Engineer: The site's most distinctive residue is a loop phenylalanine, two places before an arginine. It belongs to nuclear receptor 2C2-associated protein, and the binder is an antibody Fv.

The target sequence is: MTHSLVCSETLSRVSSVLNRNTRDFGKKHLFDKNEETCWNSDQGPCQWVMLEFPQCVCVSQLQIQFQGGFSSRRGRLEGSRGTEALCRIVDFYPEDNNSLQTFPVPATKLDRLKVTFEDMSDFFGRVVIYHLRVLGEKE

The starting binder is: VH: QVQLVQSGAEVKKPGASVKVSCKASGYSLTARSLNWVRQAPGQGLEWMGDIGGSEGDTQYDKKFQGRVTMTRDTSISTAYMELSRLRSDDTAVYYCARRPARAGPGGSLGVWGQGTTVTVSS VL: DIQMTQSPSFLSASVGDRVTITCRASQGISSDLAWYQQKPEKAPKRLIYAASRLDSGVPSRFSGSGSGTEFTLTISSLQPEDFATYYCQQAYSTPTTFGQGTKLEIK

The predicted pose of the binder on its target:
Amino acid sequence: MTHSLVCSETLSRVSSVLNRNTRDFGKKHLFDKNEETCWNSDQGPCQWVMLEFPQCVCVSQLQIQFQGGFSSRRGRLEGSRGTEALCRIVDFYPEDNNSLQTFPVPATKLDRLKVTFEDMSDFFGRVVIYHLRVLGEKE
Amino acid sequence: QVQLVQSGAEVKKPGASVKVSCKASGYSLTARSLNWVRQAPGQGLEWMGDIGGSEGDTQYDKKFQGRVTMTRDTSISTAYMELSRLRSDDTAVYYCARRPARAGPGGSLGVWGQGTTVTVSS
Amino acid sequence: DIQMTQSPSFLSASVGDRVTITCRASQGISSDLAWYQQKPEKAPKRLIYAASRLDSGVPSRFSGSGSGTEFTLTISSLQPEDFATYYCQQAYSTPTTFGQGTKLEIK
């Protein structure tokens, strides 16, 4: 059964937050299911989200909703288990719009996941994301 | 179709308090921070503080800390700014304002109330 | 706090002129700068956000540029309705702060 894998025990980190304003723009807004809140990064050539799951999961799908004009043209998904180094899983190529986009992921067992955003549509390299959903099966 | 409609003008004596209301329509007050900005006659814009959307937590500019209280009643879609121990230099137009939904990054203010004139004089 | 300084404070110009208003931040604010137009007895109206992005419905004669600490607002061909006071705002850090304003009057 495919379902959302992020839970209250999942640890998360992001590359940056605009003006360090975690209240309005912080990482919690990626997962809060609020249509009007978002993670808003600071500037840079590369932005990322790191997730550490409390147990091993099998990831099969990624869903992302950007703000148009503040998306990335290329994304990279990496994962690992236990003490292993992060390994490339798949690259994905979002469209620059406001829709919730779905990206298939080769079924991958992992307990750490890194999503990296590159080639941002914003000249200053910022990304704005309303929802990030990691879908698959728990072990 | 987001609108912010504020209460009417007020005349107060020094030492009194004023409470300005800001009624929101077209969105939920829990969706975005609501900001308060004032403008003294012939002067520029001065941010006073905000009340957070999700948790209703407040932050105030240090100039107003101890004299300002920002609250809201989400059941009637109305926010309030109360300023106490008024002085003549608190005479100003007071605005509520917020970020527009999905219109850009950052904390800039795209939706403004019409303003409430508060005059403090003896 | 981040201080925002506009120049000039006052500008007299004719219809058709190219007008440039500058704004300096006391420290880096990335590109989180907005420009507002305010007419007498009216609330401010946002023209530009993120330094260079026009709000919906804003005429293309308005443009913004800059990053870091120095920013400009340009009106390429001044129209009668553009006589107003203009403010910049850093939207980068709390407290958010505004420039002192630039009053643009008809010559």
């Amino acid at each position: 059964m495919t379902h959302s894998l992020v839970c209250s025990e999942t640890l998360s980190r992001v590359s940056s937050v605009l003006n360090r304003n975690t209240r309005d723009f912080g990482k919690k807004h990626l997962f809060d299911k609020n249509e009007e809140t978002c993670w808003n990064s600071d500037q840079g050539p590369c932005q990322w989200v790191m997730l550490e799951f409390p147990q091993c999961v099998c990831v099969s799908q990624l869903q992302i909703q950007f703000q148009g004009g503040f998306s990335s043209r290329r994304g990279r998904l990496e994962g690992s288990r236990g003490t292993e180094a992060l390994c490339r899983i798949v690259d994905f190529y979002p469209e620059d719009n406001n829709s919730l986009q779905t990206f298939p992921v080769p079924a991958t067992k992992l307990d750490r996941l890194k999503v990296t955003f590159e080639d941002m549509s914003d000249f200053f390299g910022r990304v704005v994301i309303y929802h990030l959903r990691v879908l698959g099966e728990k072990e | 179709q987001v609108q912010l409609v504020q209460s009417g003008a007020e005349v107060k004596k020094p030492g009194a308090s004023v409470k300005v209301s800001c009624k929101a329509s077209g969105y939920s007050l829990t969706a975005r921070s609501l900001n308060w900005v004032r403008q003294a006659p012939g002067q520029g814009l001065e941010w006073m503080g905000d009340i957070g959307g999700s948790e209703g937590d407040t932050q105030y500019d240090k100039k107003f800390q101890g004299r300002v209280t920002m609250t809201r009643d989400t059941s009637i879609s109305t926010a309030y700014m109360e300023l106490s121990r008024l002085r003549s230099d608190d005479t100003a137009v007071y605005y509520c304002a917020r970020r527009p939904a999905r219109a850009g990054p950052g904390g800039s203010l795209g939706v403004w109330g019409q303003g409430t004139t508060v005059t403090v004089s003896s | 706090d981040i201080q925002m300084t506009q120049s000039p404070s006052f500008l007299s110009a004719s219809v058709g002129d190219r007008v440039t208003i500058t704004c300096r931040a006391s420290q880096g604010i990335s590109s989180d700068l907005a420009w507002y137009q305010q007419k007498p007895e009216k609330a401010p109206k946002r023209l530009i956000y993120a330094a260079s992005r026009l709000d919906s419905g804003v005429p293309s004669r308005f443009s913004g540029s800059g990053s870091g600490t120095e920013f400009t607002l340009t009106i390429s061909s001044l129209q009668p309705e553009d006589f107003a006071t203009y403010y910049c705002q850093q939207a980068y850090s709390t407290p958010t702060t505004f420039g002192q304003g630039t009053k643009l009057e008809i010559k």

Analyst: Every structure and change in binding here comes from a computed prediction, and none is measured. HC and LC mark the binder's heavy and light chains, numbered sequentially along each chain rather than by an antibody scheme. Each mutant is compared with the parent, the best design so far.

Engineer: HC D50 forms a salt bridge with target R23 but lies near the like charge of target D24. LC Y92 rests against target N19, hydrogen bonds to it through the backbone, and also bonds to target D42. Tell me if HC D50L/LC Y92F compromises binding.

Analyst: Yes, predicted binding is compromised, so the parent stays. The mutant cannot be placed reliably on the target. Leucine gives up the charge that pairs with R23, and phenylalanine lacks the hydroxyl that probably reaches D42. Either loss could matter, and this pair does not separate them.

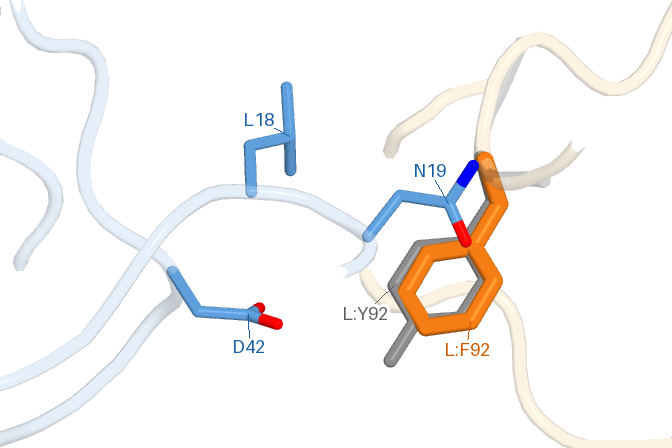
LC Y92F is overlaid on the parent's pose, with the old side chain gray, the new one orange, and target L18, N19 and D42 blue. Throughout, dashed lines are the polar contacts of just the one model drawn; some don't hold up in repeat predictions, and the text doesn't count them.

Engineer: I'm thinking about LC S30V, where the serine hydrogen bonds to target Q43. Worth it?

Analyst: Probably, yes. A gain in binding is predicted, and this becomes the parent. Valine lies against target F124, that loop phenylalanine, whose ring plausibly prefers a nonpolar neighbour. Elsewhere, HC R102 meets target N98 and loses its salt bridge to target E35, the HC G104 backbone bonds to target Q67, and HC A31 stops packing against target E36.

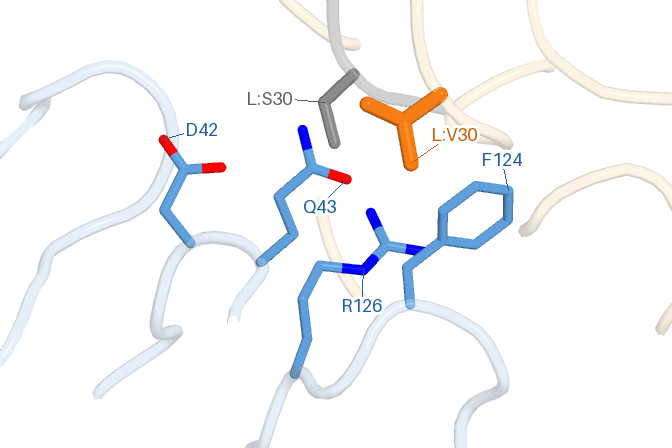
LC S30V is shown with target D42, Q43, F124 and R126.

Engineer: HC S33 hydrogen bonds to target R23 and D24. How would you characterise the impact of HC S33G on the bound state?

Analyst: Its predicted stability is essentially unaltered, and the parent keeps serine. Glycine makes no consistent contact, while HC D57 gains packing against R23. That may compensate, or the serine's bonds may be worth little more than bonds to water.

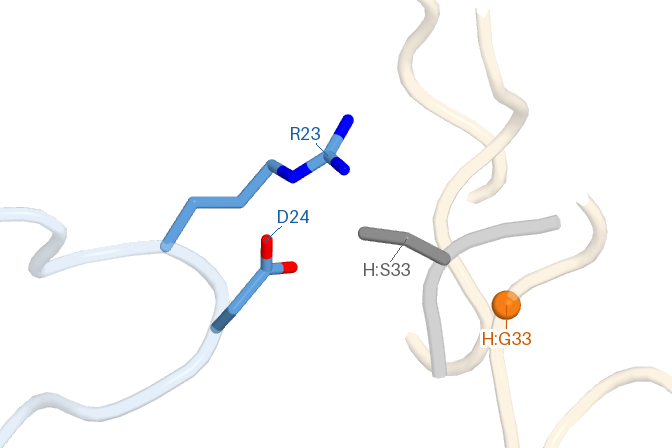
HC S33G is shown with target R23 and D24.

Engineer: LC S93 only grazes target N19. Would LC S93E tighten or loosen the grip on the target?

Analyst: Neither, according to the prediction, so the swap is left out. Glutamate also just brushes N19, and its charge apparently finds no partner.

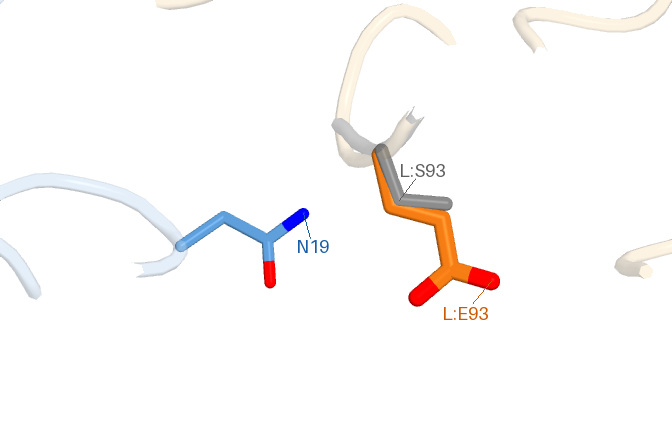
LC S93E is shown with target N19.

Engineer: HC R32 lies against target E36 and hydrogen bonds to its backbone. Is HC R32G likely to make the binder stickier?

Analyst: No, it is predicted to be far less sticky, and the parent stands. There is no dependable model of the mutant's contacts. Removing the side chain presumably costs the contact with E36, and glycine may also make this first HC loop too flexible.

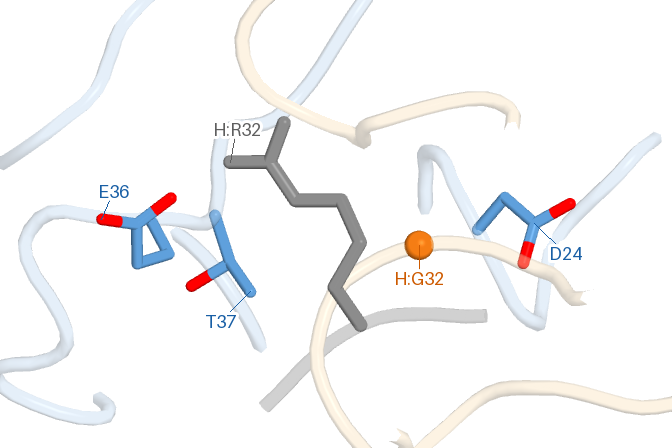
HC R32G is shown with target D24, E36 and T37.

Engineer: LC D32 makes a salt bridge with target R126. How would binding shift if the binder took on LC D32N?

Analyst: No real shift is expected, so aspartate stays. Asparagine hydrogen bonds to R126, while HC S33 loses its bond to target R23. A neutral polar partner seems to serve R126 about as well as a charged one.

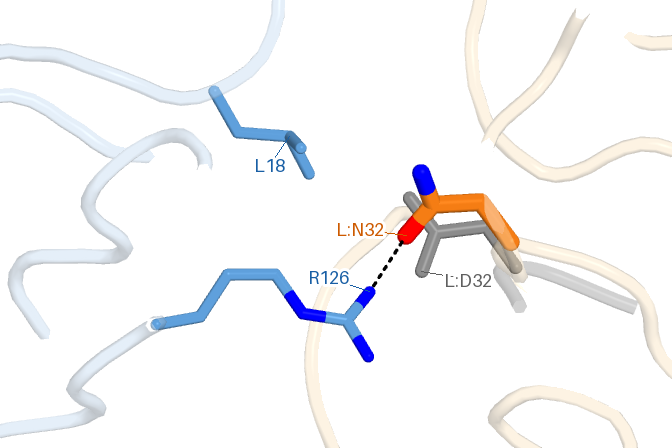
LC D32N is shown with target L18 and R126.

Engineer: HC R102 contacts target N98 and bonds through its backbone to target Q67, while LC V30 rests on target F124. Tell me if HC R102G/LC V30S compromises binding.

Analyst: Yes, predicted binding is severely compromised, and neither swap is kept. The bound arrangement is too uncertain to read. Glycine may cost the N98 contact and loosen the third HC loop, while serine undoes the earlier gain, but this mutant alone cannot apportion the damage.

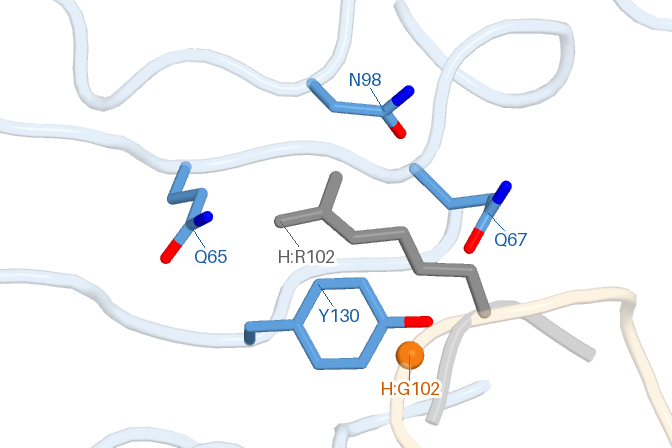
HC R102G is shown with target Q65, Q67, N98 and Y130.

Engineer: In the parent, LC Y92 sits against target L18 and N19, with a backbone hydrogen bond to N19. Is LC Y92R worth it?

Analyst: Probably, yes. A large gain in binding is predicted, making this the parent. Arginine stays against N19 and forms a salt bridge with target D42, and neighbouring LC S93 now bonds to N19. The likely advantage is that its long stem preserves packing while its positive tip meets the acid.

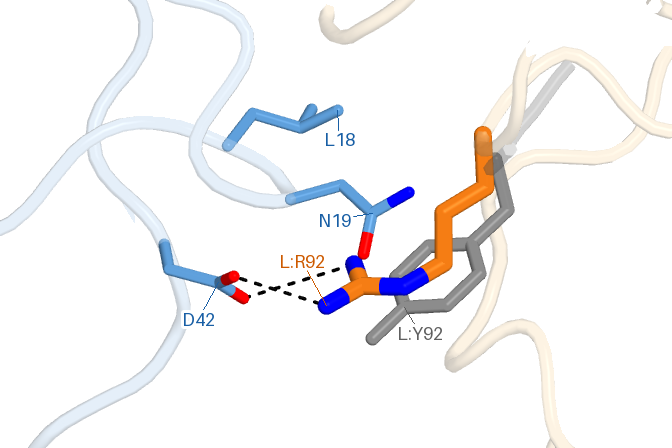
LC Y92R is shown with target L18, N19 and D42.

Engineer: The backbone of HC G106 hydrogen bonds to target N40. How would you characterise the impact of HC G106L on the bound state?

Analyst: The modelled bound state is strongly destabilised, so glycine stays. Leucine reaches target F70, but the N40 bond disappears. So do the bonds from HC A31 to target N34, HC G104 to target Q67 and LC S93 to target N19. Such scattered losses suggest that a side chain here disturbs how the whole binder sits.

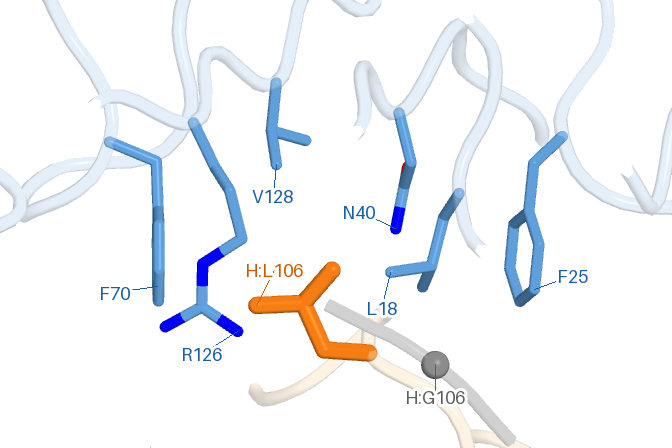
HC G106L is shown with target L18, F25, N40, F70, R126 and V128.

Engineer: HC A101 bonds through its backbone to target Y130. Would HC A101R tighten or loosen the grip?

Analyst: Tighten it, by the prediction, and the swap joins the parent. Arginine lies along target E35, pairing with its charge and hydrogen bonding to its backbone. Next door, the HC R102 backbone gains bonds to target Q67 and Y130. A long, positive side chain probably suits the target's acidic E35 and E36 stretch, to which alanine offers little.

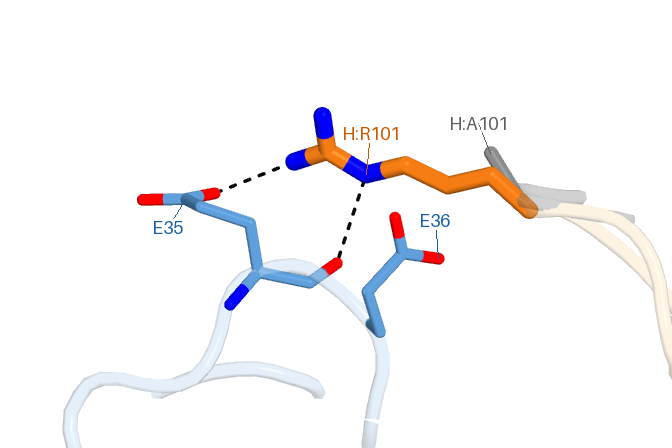
HC A101R is shown with target E35 and E36.

Engineer: Given that packing, salt bridge and hydrogen bond at target E35, is HC R101K likely to make the binder stickier?

Analyst: No, predicted binding is about unchanged, and arginine stays. Lysine keeps the packing and salt bridge but not the bond to E35's backbone. Its own backbone bonds to target Y130, while HC R102 loses its bond there. Positive charge and reach seem to matter more than the exact end group.

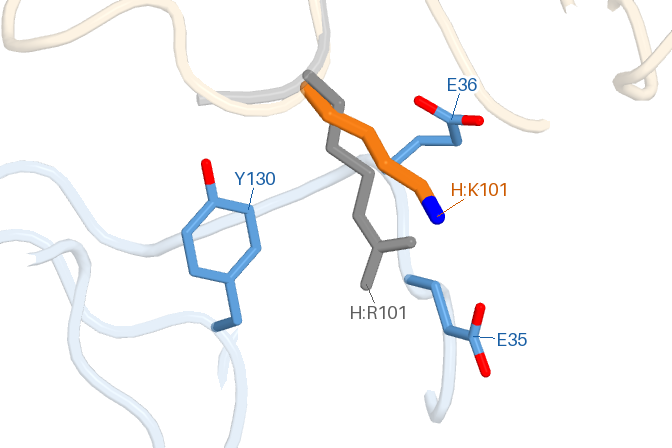
HC R101K is shown with target E35, E36 and Y130.

Engineer: Back to HC G106 and its backbone bond to target N40. How would binding shift with HC G106N?

Analyst: It is predicted to weaken sharply, so the parent stands. Asparagine only skims target L18, F25 and N40. HC R102 loses packing against target Q67 and Y130, and LC S93 loses its bond to target N19. With polar and nonpolar replacements both faring badly, this position probably needs glycine's small size or backbone freedom.

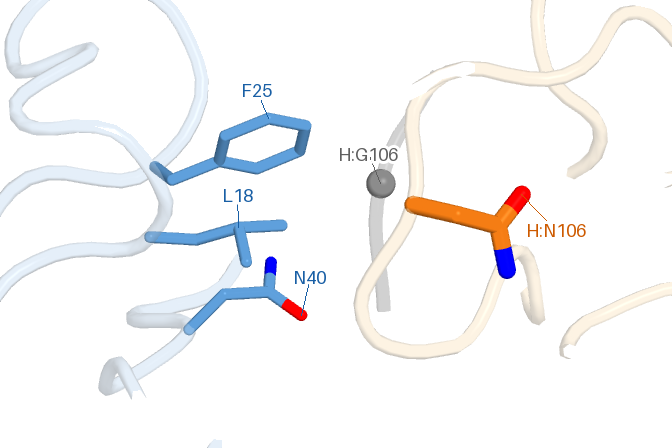
HC G106N is shown with target L18, F25 and N40.

Engineer: HC R32 now holds target E36 by packing, a salt bridge and a bond to its backbone. HC G107 hardly reaches target F25. Tell me if HC R32L/HC G107L compromises binding.

Analyst: It doesn't; it strengthens predicted binding, and both swaps are kept. HC L32 retains only the packing against E36, and HC L107 settles against F25. LC Y49 gains a bond to target Q67 and LC A50 meets target F70, while HC P105 leaves target R126 and LC S93 loses its bond to target N19.

Covering F25 with a nonpolar side chain is a plausible benefit, but neither swap is seen alone. Set beside HC R32G, the result hints that HC position 32 needs a side chain more than a charge.

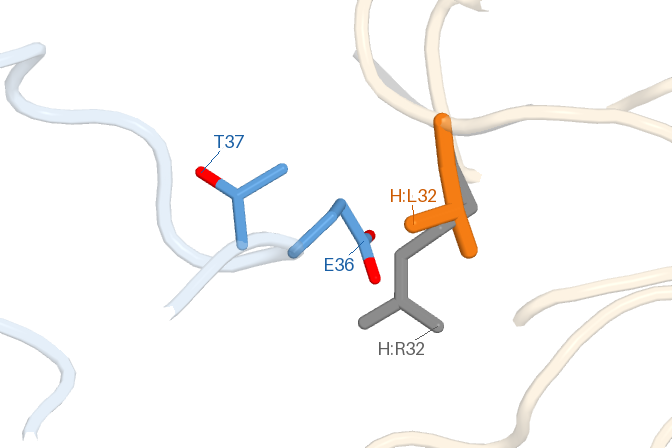
HC R32L is shown with target E36 and T37.

Engineer: LC V30 now touches both target Q43 and F124. I'm thinking about LC V30S on its own. Worth it?

Analyst: Probably not; binding is predicted to fall, so valine stays. Serine still meets F124 but no longer packs against Q43. LC R92 gains contact with target L18, yet bonds are lost from HC R102 to target Y130, LC Y49 to target Q67 and LC R53 to the backbone of target G69. Valine wins in both directions of this swap, probably because its branched, nonpolar shape fits here better.

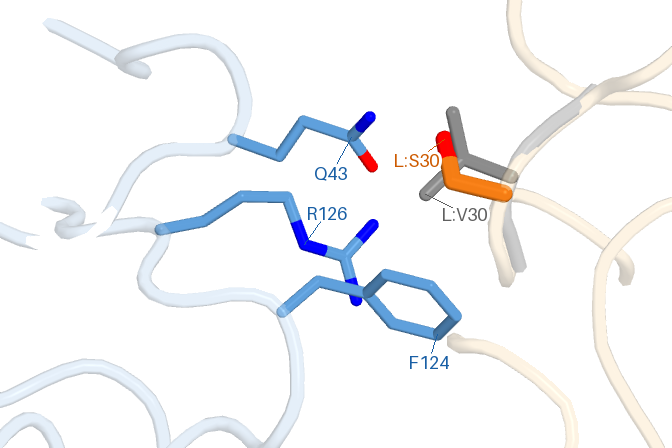
LC V30S is shown with target Q43, F124 and R126.

Engineer: Which design comes out best overall?

Analyst: The one carrying HC R32L/A101R/G107L and LC S30V/Y92R. It is predicted to bind far better than the start, with a confidently modelled interface.

Its sequence is: VH: QVQLVQSGAEVKKPGASVKVSCKASGYSLTALSLNWVRQAPGQGLEWMGDIGGSEGDTQYDKKFQGRVTMTRDTSISTAYMELSRLRSDDTAVYYCARRPRRAGPGLSLGVWGQGTTVTVSS VL: DIQMTQSPSFLSASVGDRVTITCRASQGIVSDLAWYQQKPEKAPKRLIYAASRLDSGVPSRFSGSGSGTEFTLTISSLQPEDFATYYCQQARSTPTTFGQGTKLEIK

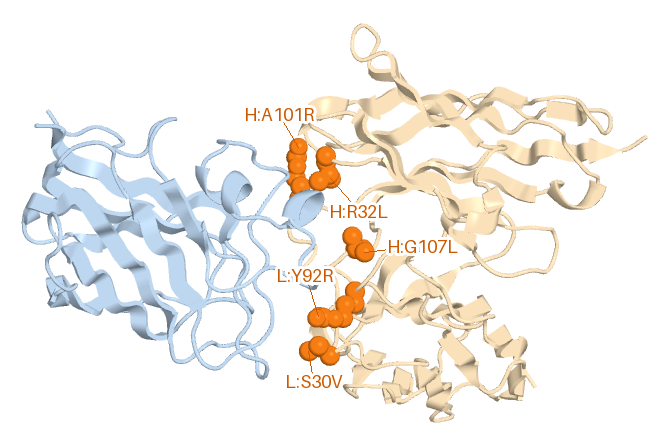
The final complex shows the target in pale blue and the binder in pale orange, with side chains that differ from the start as orange spheres.

Engineer: What does this target want from a binder?

Analyst: The predictions favour long, positive side chains facing its acids. That means arginine at LC 92 for target D42, and arginine or lysine at HC 101 for target E35 and E36; in the final model, HC R101 pairs with E36. They also favour nonpolar cover for its phenylalanines: valine at LC 30 against target F124, and leucine at HC 107 against target F25, the latter supported only together with leucine at HC 32.

Target R126 accepts aspartate or asparagine at LC 32, and the swaps at HC 33 and LC 93 make little difference. Avoid adding a side chain at HC G106 or stripping the one at HC 32. Keeping HC D50 for target R23 and HC R102 for target N98 is also prudent, though the evidence for each comes only from a paired swap.